We start with a 75-residue minibinder that lays a sheet of strands across a largely helical patch of its target, a bacterial NADPH-dependent FMN reductase-like domain-containing protein.

Here is the target: MKKILLISATSKTNYDLSKELKKLLVNDFSGIDVKIISLEDYELPLYTAKNSTLNDKKSLNNIRTITDYLVESDGVIFAGPEYNGSIPPILVNTITWISTTTEYWRDAFLNKIGLIVTSSGGGGNKFLLTLKIQLEHLGMVVMPRNITINNSSPLKKDSAKKILKQFVNLA

And here is the starting design: MDAEYLAEAREYMTPDELEALVRAARRSTDAVVYKDDSGFELFAERDEWSGKVRVYRRDKETGKFRILGVVPPRR

Here is the predicted structure of the unmutated complex.
């Protein structure tokens, strides 16, 4: 049974996109187990040079839960909006806490198959590119195609199914 | 099989203590602490998605988690 983790940076439209993609995955593939999380449900303090160690039980539990899901997954889908032409702060902050709390900074990401998707106001291309660069720095193998929806372009199910098929086969 | 997954954890606790810790972690929604020292914490937690129990050492100065052993879900 392949385990697919769907990480939505936010609880709104990208979470809705995540639910639609889970539906396509479950309908089109057997032998997969898909879990969606929203990072908004896993509160973490802002990582700074002066605040670089988690000390409270809730934050420790949150980062360990996310990290364990990531480690258990065969493939990870990242969904998020484009904020200020870049990656949402919550996602960057979460990635930073993961990489600084594992023994080796790449432990949760190395060699894992990743897919980036977005629901954004526009094309979301800067989010897609910026996150791809970060994930590849962490040692992930990121899929060459993305799934994008916006105000004028709803989810293209046939295209999404092809992209998801390639992702599942490689994961 | 379980012994292979728990080799590092046995540097810190007896087989009986480790089995008790793992059993407690399987029944809990929270981490189960075995030892909370000034320099590090030893605990176990069940992964809700996989059903695996992981035994951890957390370094309190660096904030890093080290996995000492992994126990598969009960059959």
């Amino acid at each position: 049974m392949k385990k697919i983790l769907l990480i939505s940076a936010t609880s709104k439209t990208n979470y809705d996109l995540s639910k639609e993609l889970k539906k396509l995955l479950v309908n089109d593939f057997s032998g997969i187990d898909v879990k969606i999380i929203s990072l908004e449900d896993y509160e973490l303090p802002l990582y700074t040079a002066k605040n670089s160690t988690l000390n409270d039980k809730k934050s420790l539990n949150n980062i360990r839960t996310i990290t364990d899901y990531l480690v258990e997954s065969d493939g990870v889908i990242f969904a998020g909006p484009e904020y200020n032409g870049s990656i949402p702060p919550i996602l960057v902050n979460t990635i930073t806490w993961i990489s600084t709390t594992t023994e080796y900074w790449r432990d949760a990401f190395l060699n894992k198959i990743g897919l980036i998707v977005t629901s954004s106001g526009g094309g979301g291309n800067k989010f897609l590119l910026t996150l791809k660069i970060q994930l590849e720095h962490l040692g992930m193998v990121v899929m060459p195609r993305n799934i994008t929806i916006n105000n004028s372009s709803p989810l293209k199910k046939d295209s999404a199914k092809k992209i998801l098929k390639q992702f599942v086969n490689l994961a | 099989m379980d012994a292979e997954y728990l080799a590092e954890a046995r540097e810190y606790m007896t087989p009986d203590e480790l089995e008790a810790l793992v059993r407690a972690a399987r029944r809990s929604t929270d981490a189960v602490v075995y030892k909370d020292d000034s320099g590090f914490e030893l605990f176990a937690e069940r992964d809700e998605w996989s059903g695996k129990v992981r035994v951890y050492r957390r370094d309190k100065e660096t904030g890093k988690f080290r996995i000492l052993g992994v126990v598969p879900p009960r059959r």

Every structure and binding effect we discuss is computed, and none is measured.

The binder's second and third strands face the target's Arg64, Asp68 and Glu72. From the loop between those strands, Trp49 reaches the target's own sheet, while binder Phe65, on the fourth strand, pairs its backbone with target Thr101. All mutations are in the binder, and we compare each mutant with the parent sequence, meaning the best design so far.

## Tyr34Phe

Tyr34, on the first strand, has no lasting contact with the target. For Tyr34Phe, the computation gives essentially unaltered binding. Phenylalanine finds no partner either, so the hydroxyl seems dispensable. The parent sequence stays.

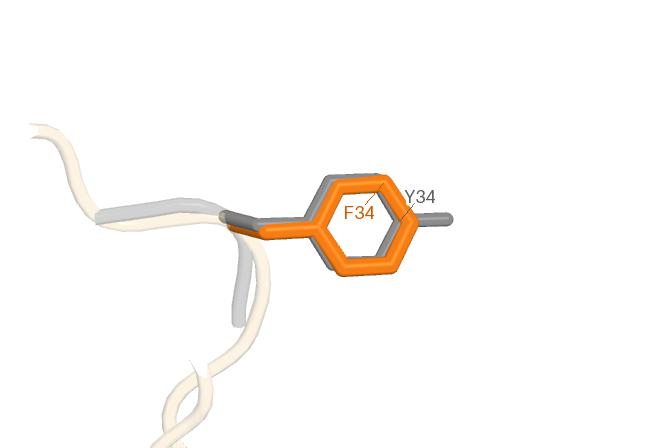
Tyr34Phe, with the old side chain gray and the new one orange; target residues, otherwise blue, are too distant to draw. In every panel, a dashed line is a polar contact in that particular model; the text follows the consensus of the predictions, so the two can differ.

## Glu48Asp and Arg58Tyr

Loop residue Glu48 only grazes target Tyr69, and Arg58, on the third strand, rests against target Leu60. With both mutations, binding is expected to increase, and we carry both forward.

Asp48 now packs against target Tyr69 and hydrogen-bonds to it. Tyr58 keeps the leucine contact and adds a hydrogen bond to the backbone of target Leu54. Either new bond could explain the gain.

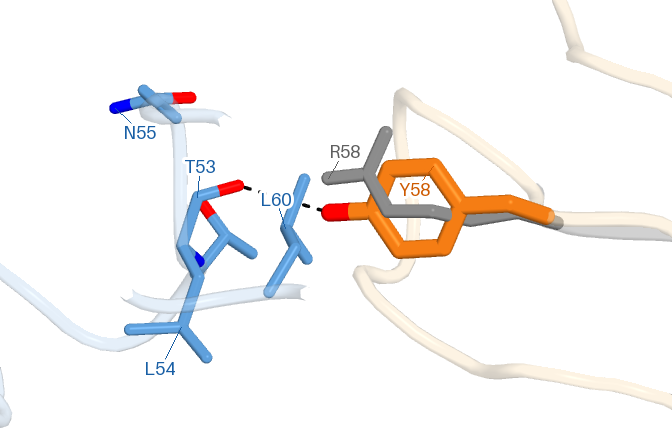
Arg58Tyr beside target Thr53, Leu54, Asn55 and Leu60.

## Glu41Asp and Lys64Glu

Glu41, on the second strand, forms a salt bridge with target Lys57. Binder Lys64, on the fourth, touches target Thr101 and hydrogen-bonds to the backbone of Thr100 and Thr102. In this mutant, the predicted hold is far weaker.

There is no reliable pose to inspect. Glutamate cannot donate hydrogen bonds as lysine does, and aspartate has a shorter reach than glutamate, so either change may contribute.

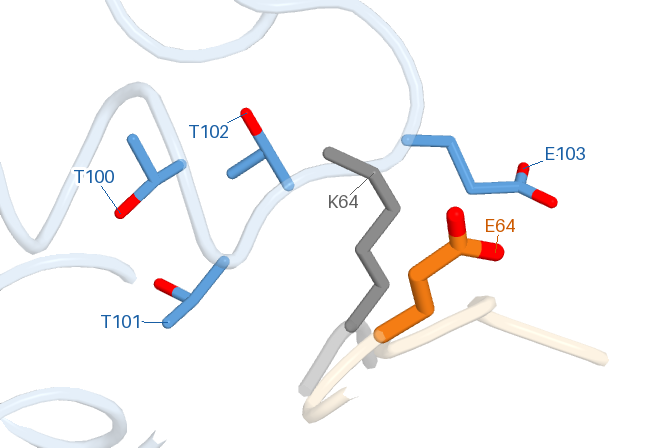
Lys64Glu, laid onto the parent's pose, with target Thr100, Thr101, Thr102 and Glu103.

## Glu41Gln and Asp47Glu

Again we change Glu41, the partner of target Lys57, now together with Asp47, which sits on the same strand near the target's acidic Asp68 and Glu72. Per the model, binding moves sharply downward.

The binder cannot be placed with confidence. Perhaps glutamine gives up an attraction while the longer acid adds repulsion, but we cannot separate the two.

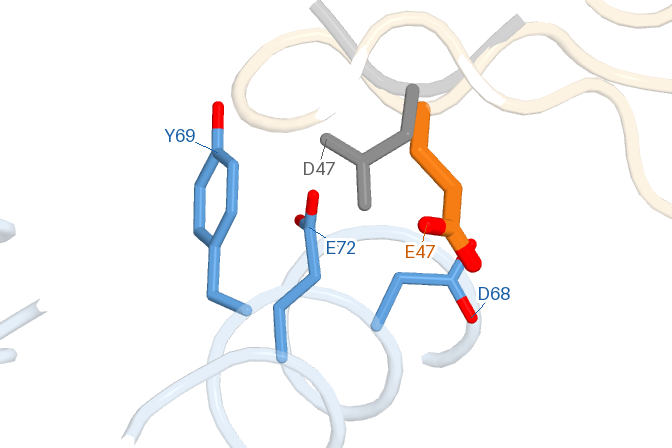
Asp47Glu with target Asp68, Tyr69 and Glu72.

## Lys52Ser and Tyr56Lys

Now to the third strand, where Lys52 makes a salt bridge with target Glu72, and Tyr56 leans on target Arg64 while hydrogen-bonding to Asp68. According to the structural model, this pair decreases binding.

Lys56 pairs with target Asp68 but lies near the positive Arg64. Ser52 hardly reaches target Glu72, although binder Ser50 gains a hydrogen bond there. The lost salt bridge is one plausible cost.

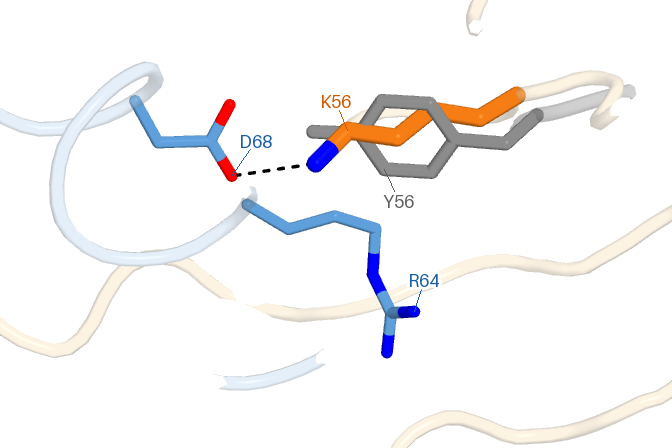
Tyr56Lys with target Arg64 and Asp68.

## Glu45Arg

Glu45, on the second strand, forms a salt bridge with target Arg64 and sits near the like-charged Asp68. In the prediction, Glu45Arg seems to help binding, and it joins the parent sequence.

Arginine bridges to target Asp68, hydrogen-bonds to Asn61 and Thr65, and lies against Arg64 and Thr65. Turning a repulsion into an attraction, with hydrogen bonds besides, probably outweighs losing the old bridge and binder Phe43's contact with target Arg64.

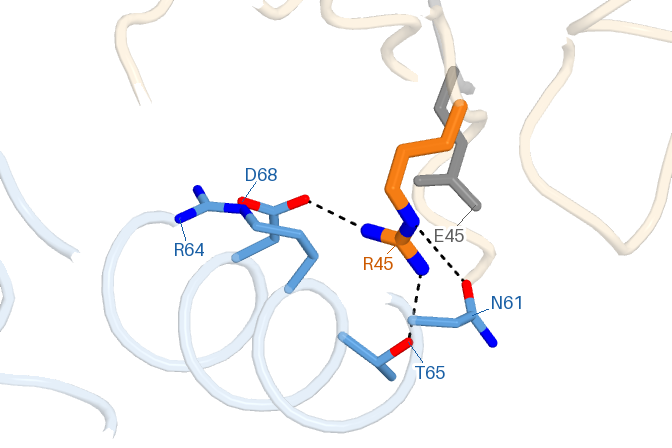
Glu45Arg among target Asn61, Arg64, Thr65 and Asp68.

## Gly63Gln

Gly63, on the fourth strand, just brushes target Thr53, Thr100 and Thr101. The computed result for Gly63Gln is weaker binding.

Glutamine meets target Thr53 and hydrogen-bonds to the backbone of Ser52 and Leu54. Elsewhere, though, salt bridges disappear between binder Asp36 and target Lys57, and between binder Arg54 and target Asp68. Making room for a side chain may shift the whole sheet.

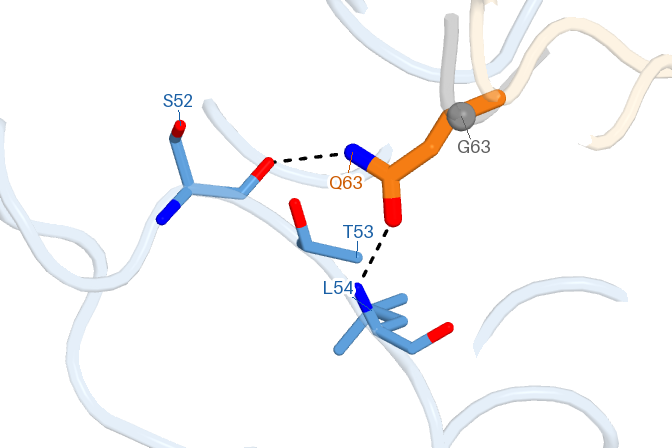
Gly63Gln beside target Ser52, Thr53 and Leu54.

## Tyr56Lys and Tyr58Gln

Recall that Tyr56 contacts target Arg64 and Asp68, and Tyr58 contacts target Leu54 and Leu60. Once both are replaced, binding is expected to fall below the parent's.

Lys56 again pairs with target Asp68, close to Arg64. Gln58 keeps the backbone hydrogen bond but leaves target Leu60, and the salt bridges to target Lys57 go too. New contacts with target Asn61 apparently do not make up the difference.

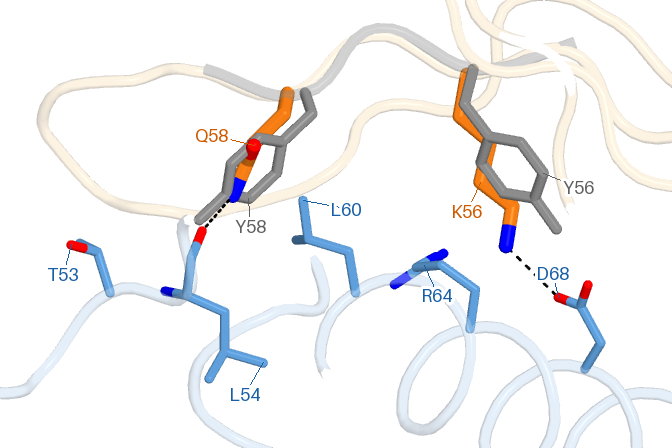
Tyr56Lys and Tyr58Gln with target Thr53, Leu54, Leu60, Arg64 and Asp68.

## Arg45Glu and Tyr56Lys

Arg45 and Tyr56 both engage target Arg64 and Asp68, and Arg45 also reaches target Asn61 and Thr65. In this mutant, the modelled hold is about unchanged, so the parent stays.

Glu45 regains its bridge to target Arg64, while Lys56 takes over the bridge to target Asp68. Notice that each of these target charges has an opposite charge to meet, which suggests that the mutations compensate for each other.

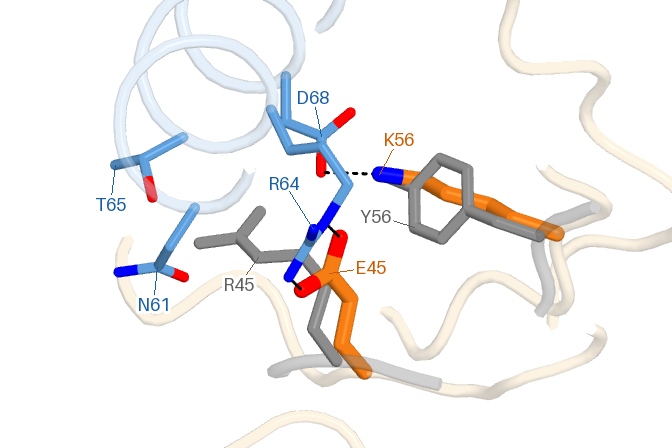
Arg45Glu and Tyr56Lys with target Asn61, Arg64, Thr65 and Asp68.

## Lys52Ser and Arg66Gln

Lys52 pairs with target Glu72, and Arg66, on the fourth strand, with target Glu103. Per the model, binding after these mutations moves downward.

Ser52 has no stable partner, and Gln66 only skims target Glu103. Losing the salt bridges is the likely reason, though we cannot say how the cost divides.

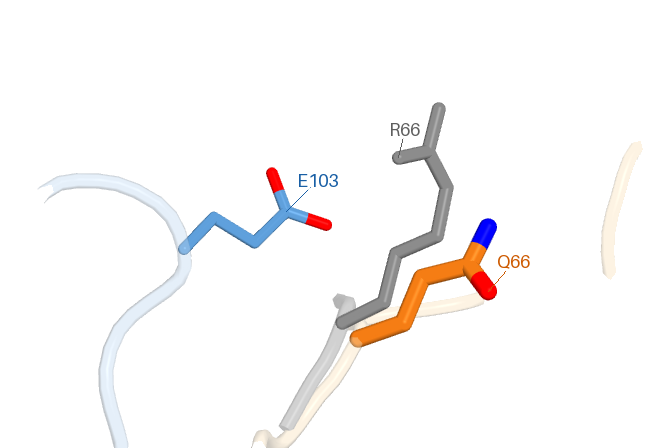
Arg66Gln beside target Glu103.

## Arg45Glu and Tyr58Gln

Arg45 spans the target helix from Asn61 to Asp68, while Tyr58 touches target Leu54 and Leu60. According to the structural model, these mutations greatly decrease binding.

Glu45 pairs with target Arg64 but faces Asp68, this time without a lysine at binder position 56. Gln58 touches target Leu60 but lacks the backbone hydrogen bond, and the bridges to target Lys57 vanish. These losses probably add up.

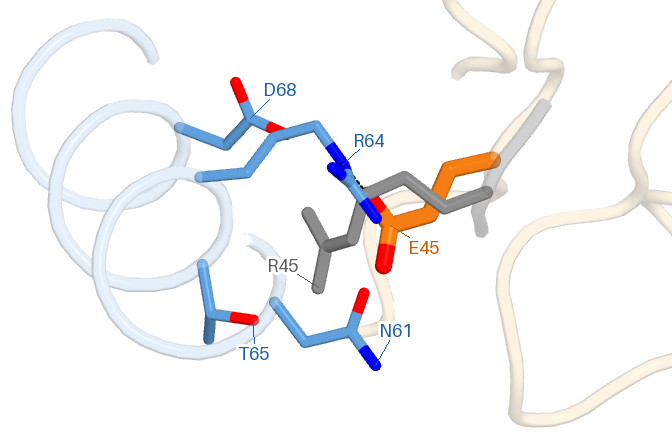
Arg45Glu with target Asn61, Arg64, Thr65 and Asp68.

## Phe65Tyr

Binder Phe65 nestles among target Leu60, Ile63, Arg64 and Thr101. Adding a hydroxyl seems not to matter for predicted binding, and we keep phenylalanine.

Tyrosine preserves the backbone pairing and gains a hydrogen bond to the backbone of target Leu60, but loses touch with Ile63. Binder Asp36 also loses its salt bridge. It looks like an even trade.

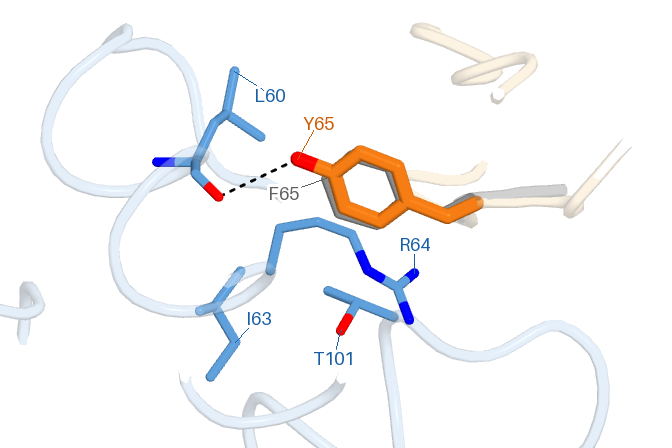
Phe65Tyr among target Leu60, Ile63, Arg64 and Thr101.

## Phe43Met and Ser50Lys

In the parent sequence, second-strand Phe43 only grazes target Arg64, and loop residue Ser50 rests on target Glu72. For this pair, computed binding is weaker.

Met43 scarcely meets target Leu60, while Lys50 gains a salt bridge and a backbone hydrogen bond with target Glu72 and touches Lys3. These contacts do not readily explain the decline.

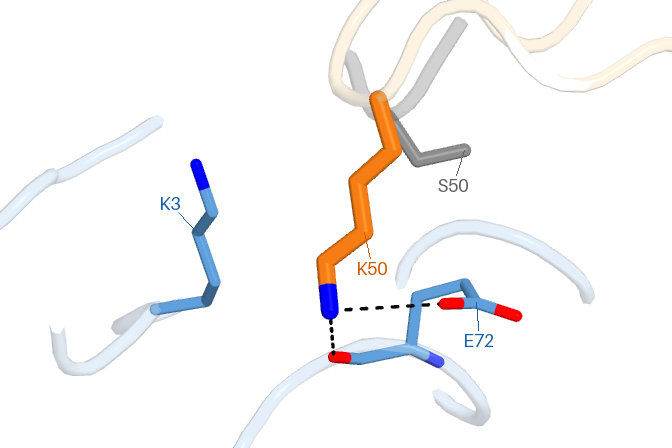
Ser50Lys with target Lys3 and Glu72.

## Trp49Asp and Arg66His

Trp49 lies against target Lys3, Ile4, Leu5, Lys35, Tyr69 and Ser73, and hydrogen-bonds to Asp33. Arg66 pairs with target Glu103. With both replaced, binding is expected to drop steeply.

No trustworthy pose emerges. A small acid could hardly fill the tryptophan's place and might repel target Asp33, but histidine, usually uncharged, may also forfeit the salt bridge.

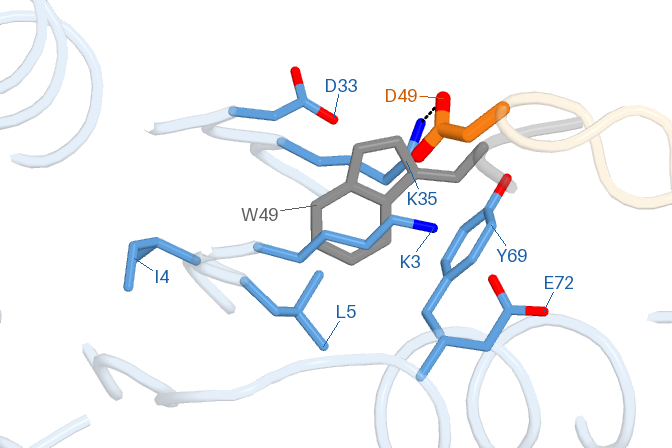
Trp49Asp with target Lys3, Ile4, Leu5, Asp33, Lys35, Tyr69 and Glu72.

## Tyr56Lys and Phe65Asn

Both rings touch target Arg64. Tyr56 also bonds to target Asp68, and Phe65 contacts target Leu60, Ile63 and Thr101. In this mutant, the predicted hold is roughly unchanged, and the parent stays.

Lys56 bridges to target Asp68, while Asn65 keeps the backbone pairing and adds hydrogen bonds to target Arg64 and the Thr101 backbone. Polar contacts appear to stand in for the lost packing.

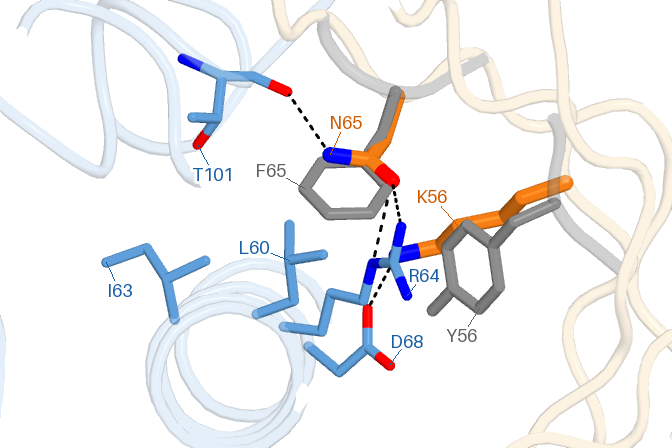
Phe65Asn and Tyr56Lys with target Leu60, Ile63, Arg64, Asp68 and Thr101.

## Tyr34Phe and Glu41Val

Tyr34 still has no regular partner, and Glu41 bridges to target Lys57. Per the model, binding after these mutations moves upward, and we keep both.

Phe34 stays clear of the target, while Val41 settles against target Leu60. Binder Ala31 gains contacts with target Lys57 and Asn61, and binder Phe43 returns to target Arg64. Since Tyr34Phe alone made little difference earlier, valine is the likelier cause, with closer packing apparently outweighing the lost bridges to target Lys57.

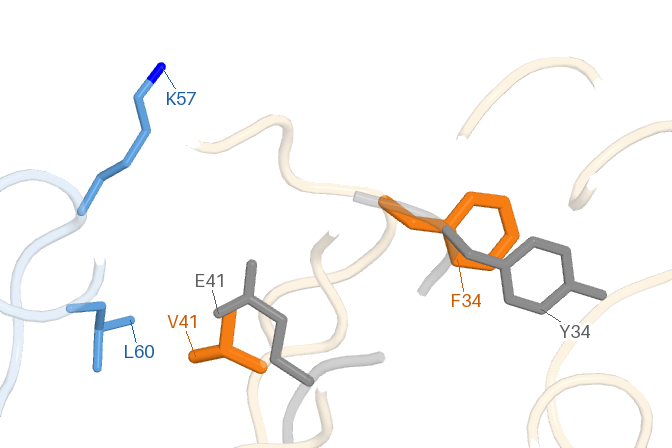
Glu41Val and Tyr34Phe with target Lys57 and Leu60.

## What this target wants

That mutant is our best design overall, predicted to bind far better than the start. It carries Tyr34Phe, Glu41Val, Glu45Arg, Glu48Asp and Arg58Tyr.

Here is its sequence: MDAEYLAEAREYMTPDELEALVRAARRSTDAVVFKDDSGFVLFARRDDWSGKVRVYRYDKETGKFRILGVVPPRR

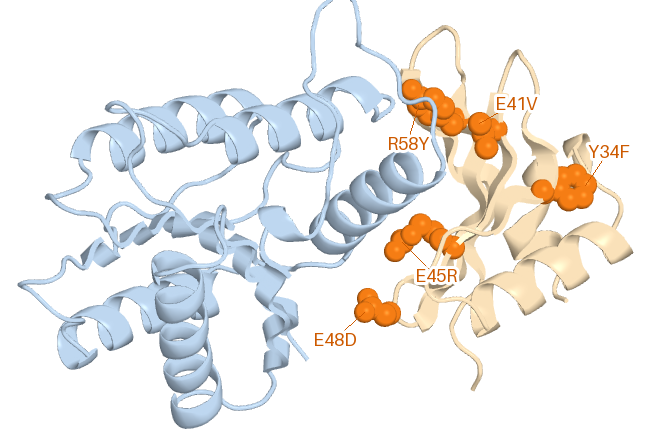
The final complex, with the target pale blue, the binder pale orange and the side chains that differ from the start as orange spheres.

So what do the predictions favor? First, positive side chains facing the target's acids: binder Arg45 and Arg54 at Asp68, binder Lys52 and Arg54 at Glu72, and binder Arg66 at Glu103. Arg45 has the cleanest evidence, because its gain comes from a single mutation.

Second, they favor nonpolar cover for target Leu60, supplied by binder Val41, Phe43, Tyr58 and Phe65. Binder position 65 also accepts tyrosine, or asparagine alongside Lys56, with its backbone pairing intact each time.

Third, they favor well-anchored edges. In the binder's loop, that means a large aromatic at 49 beside a short, hydrogen-bonding acid at 48. On its fourth strand, it means a donor such as Lys64 for the target's backbone.

In the binder, the predictions discourage glutamine in place of Gly63, and glutamate at 45 without a compensating lysine at 56. With less certainty, because the mutations come in pairs, they also argue against acids at 49 or 64, serine at 52 and glutamine at 58. And they favor judging a salt bridge by its surroundings, since a mutant here can gain one and fare worse, or give one up and fare better.